Substitutions in a minibinder against a bacterial tetratricopeptide repeat protein

The binder covers a surface of a bacterial tetratricopeptide repeat protein made up of an aromatic patch near the start of the chain, neighboring helices with nonpolar and basic side chains, and a polar loop near the chain's end. The binder is a helical minibinder of 78 residues.

Target sequence: MPASWDQNKFDRWQELRKRLKECKRAKEYAQVIEVARTIIDLDKEAPFICIMTPLFYKEIGAAYEKLGDLSEAIRNYQISLNGFKKHRESNETNKPDDWLKDIHSLSKKIERL

Starting binder sequence: SKKWEKLDELLDEALEKLLKKYPDDEEITAVAKGLIKYIKQTPNPLEVIEEVVKSRPDGAEKAAFLEIREVVRKVFNN

This is the structural model for those sequences.
């Protein structure tokens, strides 16, 4: 049975993404972390949007990097990287090269930290 | 299954177009990938895309969703 569509969760997810962009623009990095974690928690309950979970861990990693907490930055970047790799292993791709750019970028970022 | 094969092909073409149109927007491209994958798997693709677009604010993401909607409509509205 395919998962049913939940419009209310989709609308909330979109509002949170808008807030995340606003926090990033304002360079409120502690708020970026909090909003991104809220989105990740919502993604766990709505599997049709969980394909983006690794992107939000990448956002958390970037925010920790800006705050100077490199151990948390690396930890969250690694979670993001593993998530994108899992998408490829689990057939969560539309095209053979989906997520490879993200994987390459994250691998380089982690090496340099 | 002819319609579903055509849907898959046209959705892949739409994704290519969207990736070219928004090459540096990680969120729009990730959302498009996720939505297209969901639409390929759901038994009710037309219902899903109409609901998704219905509540969207104007902007680049809505424009991307509208392009996906046109593909789904083309396959299932005839």
């Amino acid at each position: 049975m395919p998962a049913s569509w939940d419009q209310n969760k989709f609308d909330r997810w979109q509002e949170l993404r808008k807030r995340l962009k606003e926090c990033k623009r304002a360079k409120e990095y502690a708020q970026v972390i909090e909003v991104a974690r809220t989105i990740i928690d919502l993604d766990k309950e709505a599997p049709f949007i969980c394909i983006m979970t690794p992107l939000f861990y990448k956002e958390i990693g970037a925010a920790y990097e800006k705050l100077g907490d490199l151990s948390e930055a690396i930890r969250n970047y690694q979670i993001s990287l593993n998530g994108f790799k899992k998408h490829r292993e689990s057939n969560e791709t539309n095209k053979p090269d989906d997520w490879l750019k993200d994987i390459h970028s994250l691998s380089k970022k982690i090496e340099r930290l | 299954s002819k319609k579903w094969e055509k849907l898959d092909e046209l959705l892949d073409e739409a994704l290519e177009k969207l990736l070219k149109k928004y090459p540096d927007d990680e969120e729009i491209t990730a959302v498009a990938k996720g939505l297209i994958k969901y639409i390929k798997q759901t038994p009710n693709p037309l219902e899903v895309i109409e609901e998704v677009v219905k509540s969207r604010p104007d902007g680049a993401e809505k424009a991307a969703f509208l392009e996906i909607r046109e593909v789904v409509r083309k396959v299932f509205n005839n």

All structures and binding changes here are computed, and none is confirmed by measurement. In the starting model, binder helices 2 and 3 cover target W5, F10, W13 and F48, helices 1 and 2 meet the target loop around N94, and binder E27 and E61 pair with target R17. Each candidate is made from, and compared with, the best design so far, called the baseline. Substitutions are always in the binder.

1. The first candidate combines E16->Y, P23->R, Y38->L and E51->Q. Originally, E16 forms a salt bridge with target K95, P23 grazes target K101, and E51 makes a backbone hydrogen bond to target Q7. Y38 lies against target W5 and F48 and hydrogen-bonds to the backbone of target A3. The result is likely a far poorer binder than the baseline, with no reliable bound pose. Loss of the Y38 ring is a plausible cause, but the effects cannot be separated.

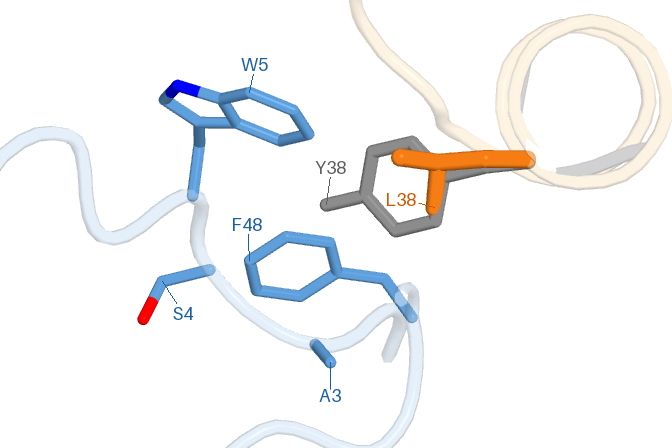
Y38->L is laid onto the earlier pose beside target A3, S4, W5 and F48, with the old side chain gray, the new one orange and target residues blue. Each close-up shows one of several predicted models, with close polar atoms joined by dashes; a bond that most other predictions lack is treated as absent in the text.

2. V48->S replaces a helix 3 valine that rests on target W5. From what the model says, it likely diminishes binding. The binder can no longer be placed with confidence, perhaps because serine is too small and polar to cover the indole ring.

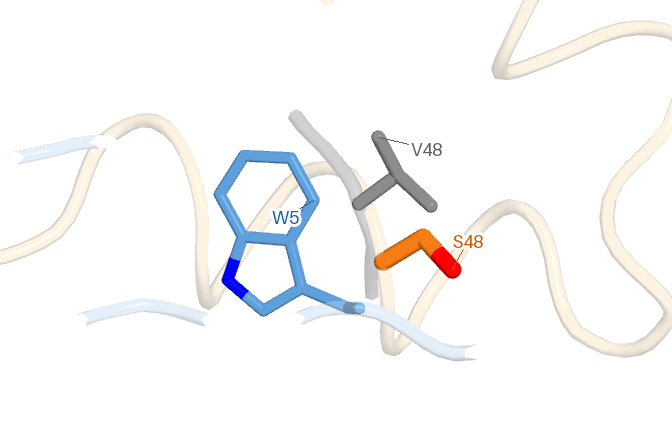
V48->S is shown beside target W5.

3. E27->D, P43->R, E61->Q and F65->M come together. E27 pairs with target R17 and K21, and E61 with R17, while P43 brushes target P2 and F65 skims target F10 and Q14. When these are introduced, predicted binding declines sharply, and no dependable complex emerges. Altering both acidic partners of target R17 may contribute.

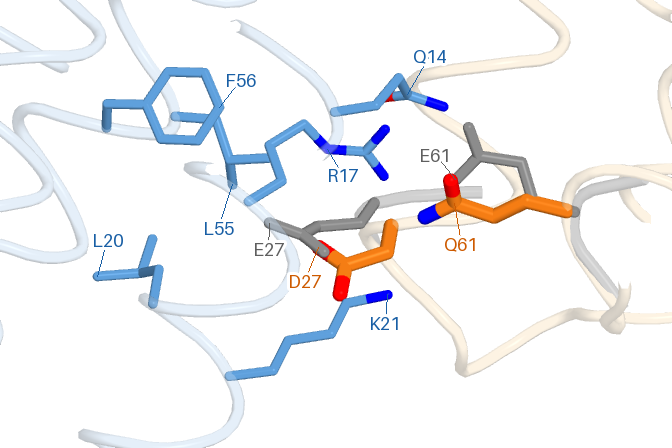
E27->D and E61->Q are laid onto the earlier pose near target Q14, R17 and K21.

4. K40->Y changes a helix 2 lysine in marginal contact with target N94. This likely makes a much poorer binder, whose position on the target is uncertain. So slight an original contact does not explain the loss.

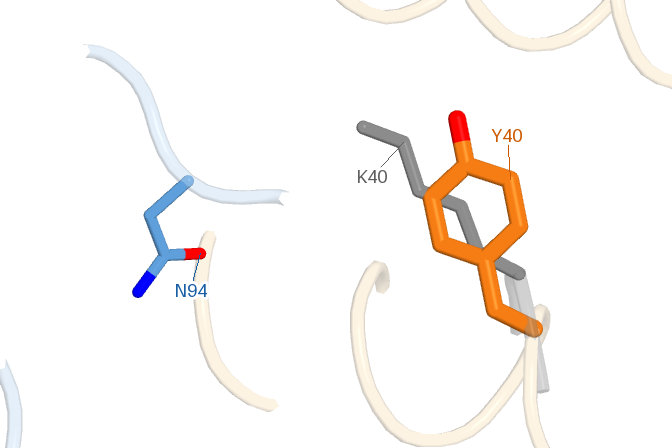
K40->Y is shown beside target N94.

5. E27->P replaces the helix 2 glutamate that pairs with target R17 and K21. According to the model, it likely diminishes binding greatly, and no convincing pose is found. Proline cannot form salt bridges and also constrains the backbone, so either property could be responsible.

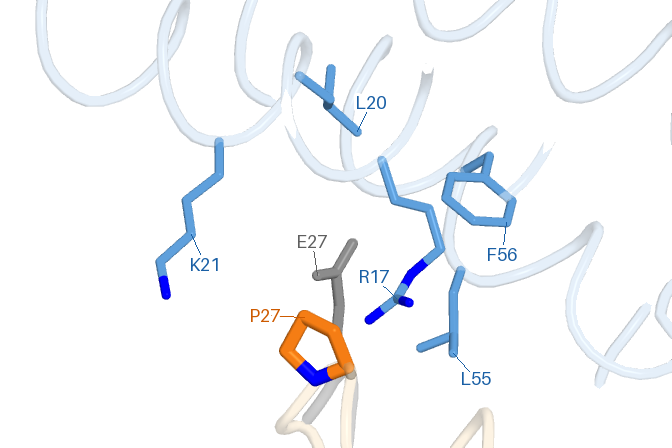
E27->P is shown with target R17, L20, K21, L55 and F56.

6. P23->W alters a loop residue at the fringe of target K101. With this substitution, predicted binding holds steady, and the baseline is unchanged. Tryptophan also only grazes K101, suggesting that extra bulk has little to engage here.

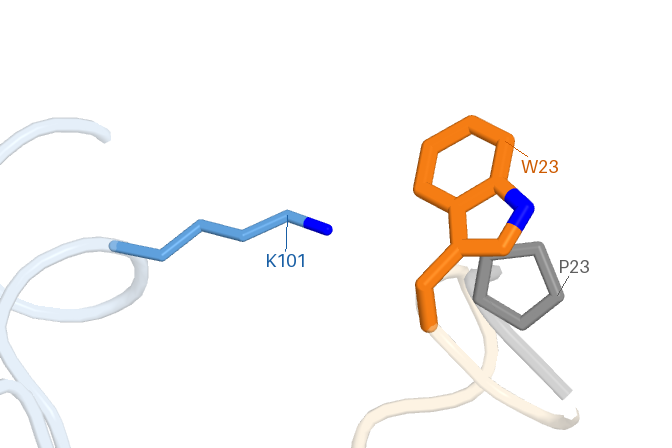
P23->W is shown beside target K101.

7. L35->M changes a helix 2 leucine with no steady target contact. The candidate is likely a better binder and becomes the baseline. M35 reaches target F10, probably because its longer, flexible side chain extends toward the aromatic patch. Binder R56 also pairs with target D11 and leaves the vicinity of target R17, while binder K33 loses its backbone hydrogen bond to target N94.

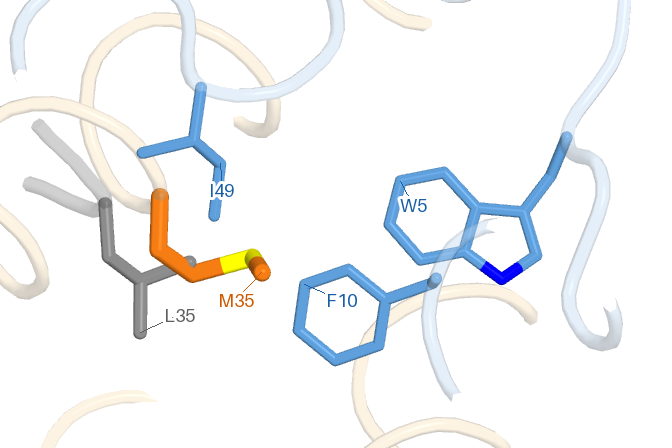
L35->M is shown with target W5, F10 and I49.

8. This candidate combines L19->R, E26->S, K37->I and E51->K. L19 skims target K95, K37 pairs with target E92, and E51 leans on target Q7. E26 touches target L55 and pairs with target K58, but lies near the like charge of target D102. The model indicates that the set likely enhances binding greatly, and all four are carried forward. R19 forms a salt bridge with target D97, I37 nestles among target I51, E92, T93 and W99, and K51 makes a backbone hydrogen bond to target Q7. S26 has no steady contact. Elsewhere, binder D25 meets target K101 and binder K33 regains its backbone bond, though M35 leaves target F10. Nonpolar packing, the new charge pair and relief of repulsion may all help, but none is isolated.

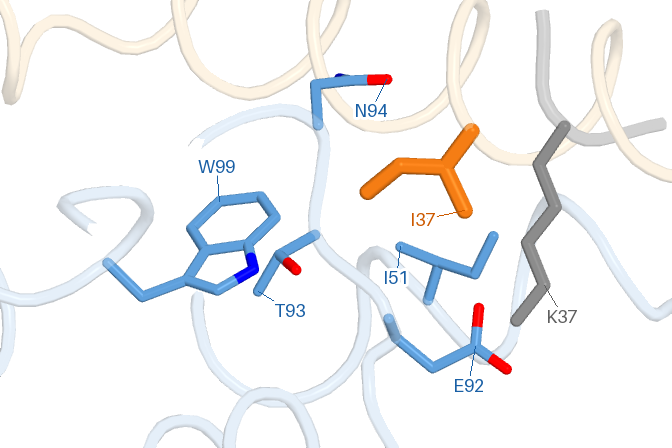
K37->I is shown with target I51, E92, T93, N94 and W99.

9. K33->M replaces a helix 2 lysine that lies against target D98 and W99, pairs with D98 and makes a backbone hydrogen bond to target N94. When it enters the baseline, computed binding declines. M33 contacts target I51 and W99, but the pose shifts, breaking the salt bridges from binder E16 and R19 to target K95 and D97. Although R19 finds target D98 instead, lysine appears better suited to aligning the binder with this acidic loop.

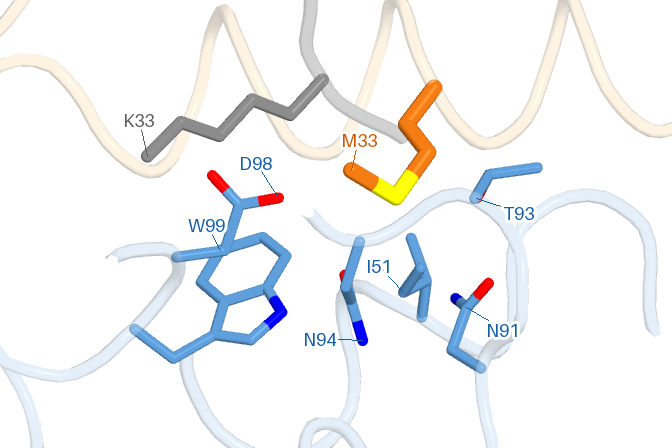
K33->M is shown with target I51, N94, D98 and W99.

10. L15->R, D24->E, E27->Q and Y38->G are applied together. L15 rests on target N94, D24 brushes target K101, E27 pairs with target R17, and Y38 covers target W5, P47 and F48. The outcome is likely a far poorer binder, for which no trustworthy pose is obtained. Removing the ring at 38 and the charge at 27 are both plausible causes.

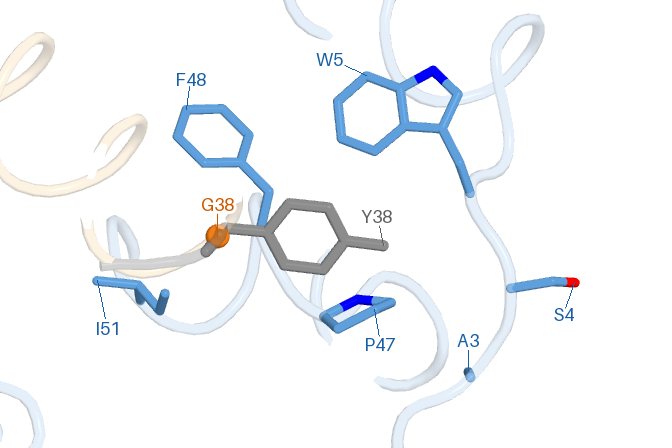
Y38->G is laid onto the earlier pose near target W5, P47 and F48.

11. This candidate carries E16->D, V31->F, Y38->F and S55->T. E16 pairs with target K95, V31 touches target W13 and M52, Y38 covers target W5, P47 and F48, and S55 hydrogen-bonds to target Q7 and D11. By the model's account, the set likely diminishes binding. D16 and F31 keep their partners, and F38 stays on target W5 and F48, but T55 makes no steady contact. The lost serine hydrogen bonds may matter, although the other substitutions could share the cost.

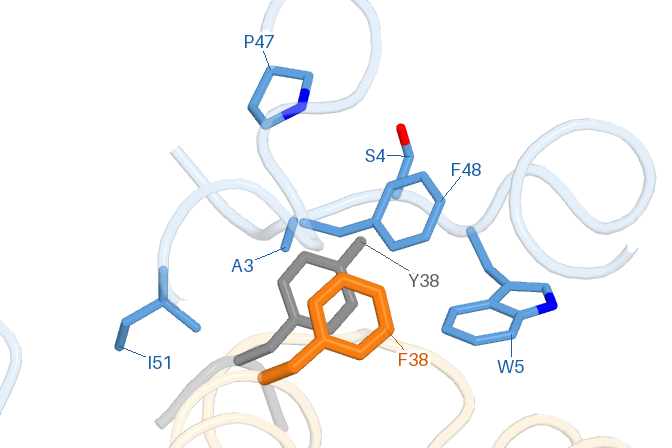
Y38->F is shown with target A3, S4, W5, P47 and F48.

12. V52->F enlarges a helix 3 residue seated on target W5 and F10. Once it is introduced, predicted binding declines. F52 keeps both contacts and adds target F48, but binder S55 loses its hydrogen bonds to target Q7 and D11. The ring probably displaces the next turn of the helix, costing more than the added packing returns.

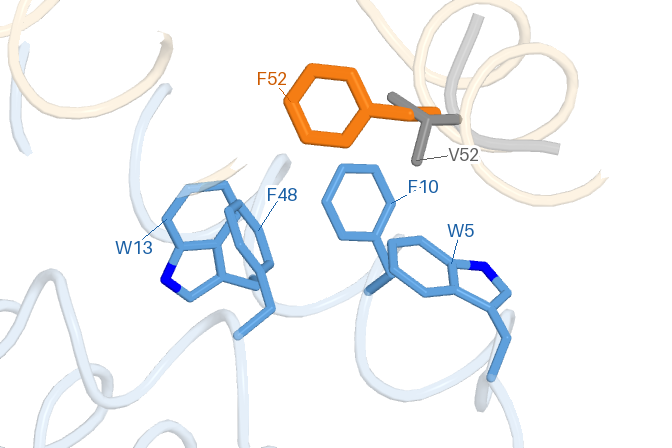
V52->F is shown with target W5, F10, W13 and F48.

13. D25->K reverses the charge of a loop residue lying against target K101. This is likely a much poorer binder than the baseline. K25 has no steady partner, and binder E16, A30 and K33 lose interactions with target K95, L55 and N94, respectively. Repulsion from target K101 may unsettle the interface, even though binder D24 now pairs with that lysine.

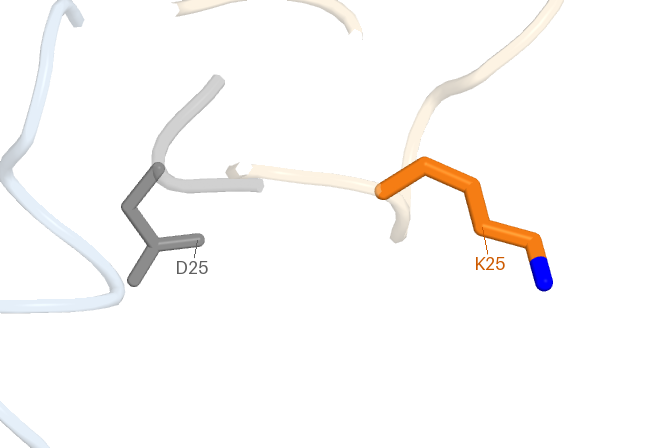
D25->K is shown with the old binder laid onto the new pose and no target residue near enough to draw.

14. E27->W, I37->S, R56->K and F65->M are combined. E27 pairs with target R17, I37 sits among target I51, E92, T93 and W99, R56 touches target F10 and Q14 close to R17, and F65 grazes target F10. From what the model says, the set likely has little net effect on binding, so the baseline stays. In a shifted pose, W27 spreads across target R17, M52, L55, F56 and E59, while S37 and M65 lack steady contacts. K56 hydrogen-bonds to target Q14 but remains near R17. Gains at 27 or 56 may offset the packing lost at 37.

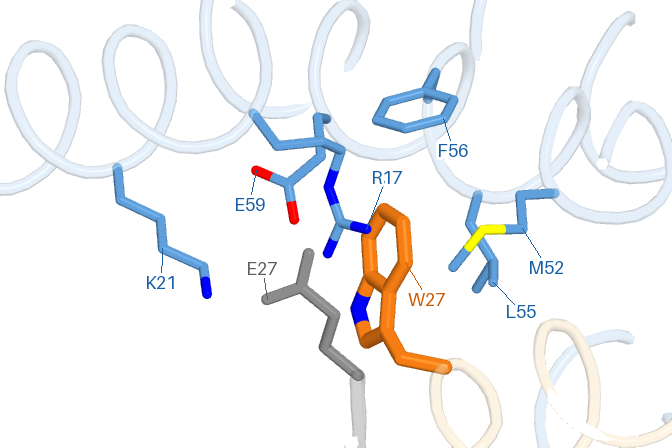
E27->W is shown with target R17, M52, L55, F56 and E59.

15. E27->D, now alone, shortens the acid that pairs with target R17. When it is placed in the baseline, modelled binding declines steeply. D27 forms salt bridges with target R17 and K21, yet binder R19, D25 and A30 lose their respective contacts with target D97, K101 and L55. The shorter side chain may satisfy its partners at the expense of contacts elsewhere.

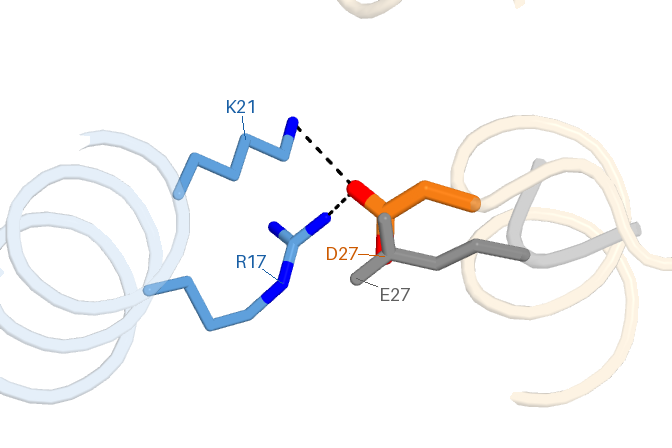
E27->D is shown with target R17 and K21.

16. R56->T replaces a loop arginine that rests on target F10 and Q14, near the like charge of target R17. The candidate is likely a better binder and becomes the baseline. T56 hydrogen-bonds to target Q14, and binder Y38 regains its bond to the backbone of target A3, while binder K51 loses its bond to target Q7. Relief of repulsion is a reasonable inference, since the lysine in candidate 14 also bonds to Q14 but keeps the charge, although other substitutions cloud that comparison.

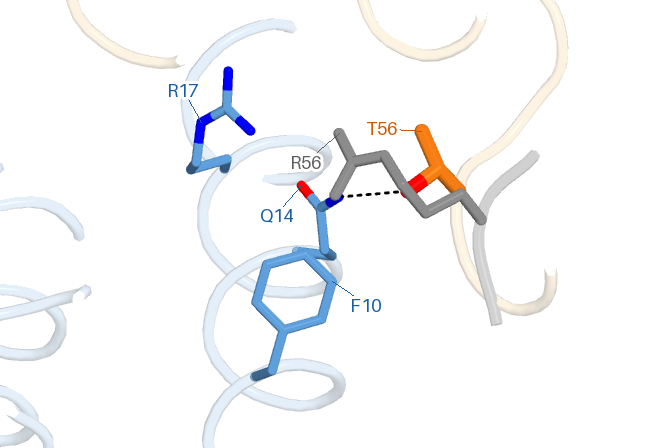
R56->T is shown with target F10, Q14 and R17.

17. K33->M is applied to the updated baseline, where K33 contacts target D98 and W99 and makes a backbone hydrogen bond to target N94. The model suggests that it likely diminishes binding. M33 settles against target I51, T93 and W99, while binder L15, E16 and R19 lose contacts with target N94, K95 and D97, and R19 changes partners. As in candidate 9, methionine seems to disturb how helix 1 meets the target loop.

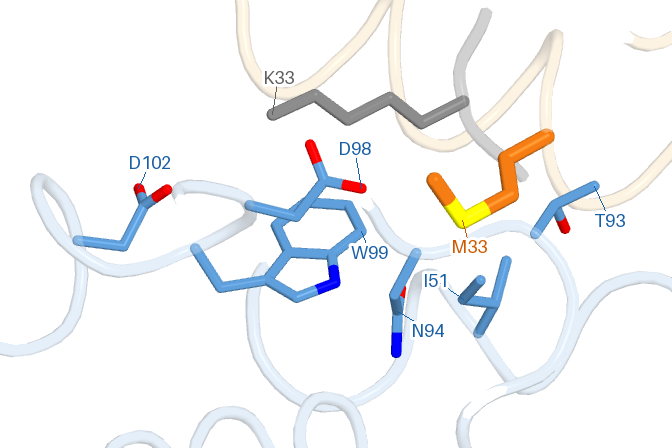
K33->M is shown with target I51, T93, N94, D98 and W99.

18. E27->Y puts an aromatic ring in place of the glutamate paired with target R17. With it in the baseline, predicted binding declines. Y27 lies on target M52, L55 and F56 and hydrogen-bonds to target E59, but the R17 salt bridge is gone, as is that between binder R19 and target D97. The new contacts apparently do not repay these losses.

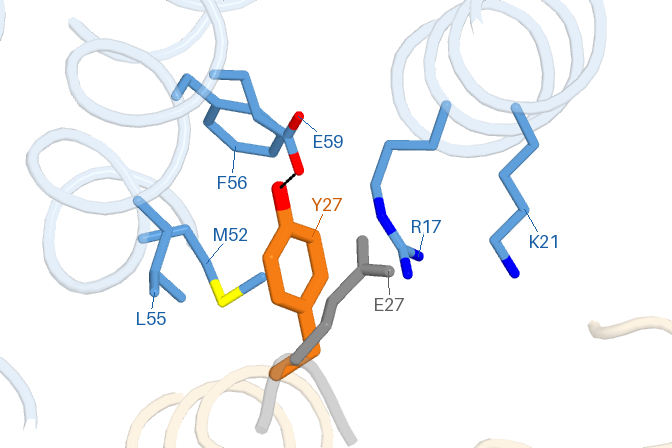
E27->Y is shown with target R17, M52, L55, F56 and E59.

The best design is candidate 16, which carries L19->R, E26->S, L35->M, K37->I, E51->K and R56->T. It is predicted to bind far better than the starting design, with a confidently modelled interface.

Final binder sequence: SKKWEKLDELLDEALEKLRKKYPDDSEITAVAKGMIIYIKQTPNPLEVIEKVVKSTPDGAEKAAFLEIREVVRKVFNN

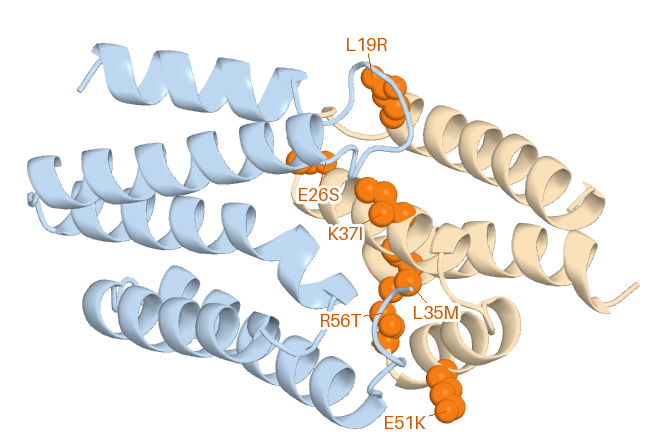
The final complex is shown with the target pale blue, the binder pale orange and side chains that differ from the start as orange spheres.

Against this target, the predictions favor a closely fitted nonpolar center. Binder V31, M35, Y38, V48 and V52 cover target W5, F10, W13, F48 and M52, with methionine preferred to leucine at 35 and compact valines preferred at 48 and 52. Binder I37 extends this packing to target I51, although its benefit, like that of R19, is seen only within a group.

Around that center, they favor complementary charges and small hydrogen-bonding groups. Binder E16 and R19 pair with target K95 and D97, binder K33 lies along target D98 and W99, binder D25 meets target K101, and binder E27 and E61 pair with target R17. Binder S55 and T56 offer hydroxyls to target Q7, D11 and Q14. The predictions disfavor positive charge at binder positions 25 and 56, proline, aspartate or tyrosine at 27, methionine at 33, tyrosine at 40, serine at 48 and phenylalanine at 52. Extra local contact tends not to improve predicted binding when it costs the surrounding salt bridges and hydrogen bonds.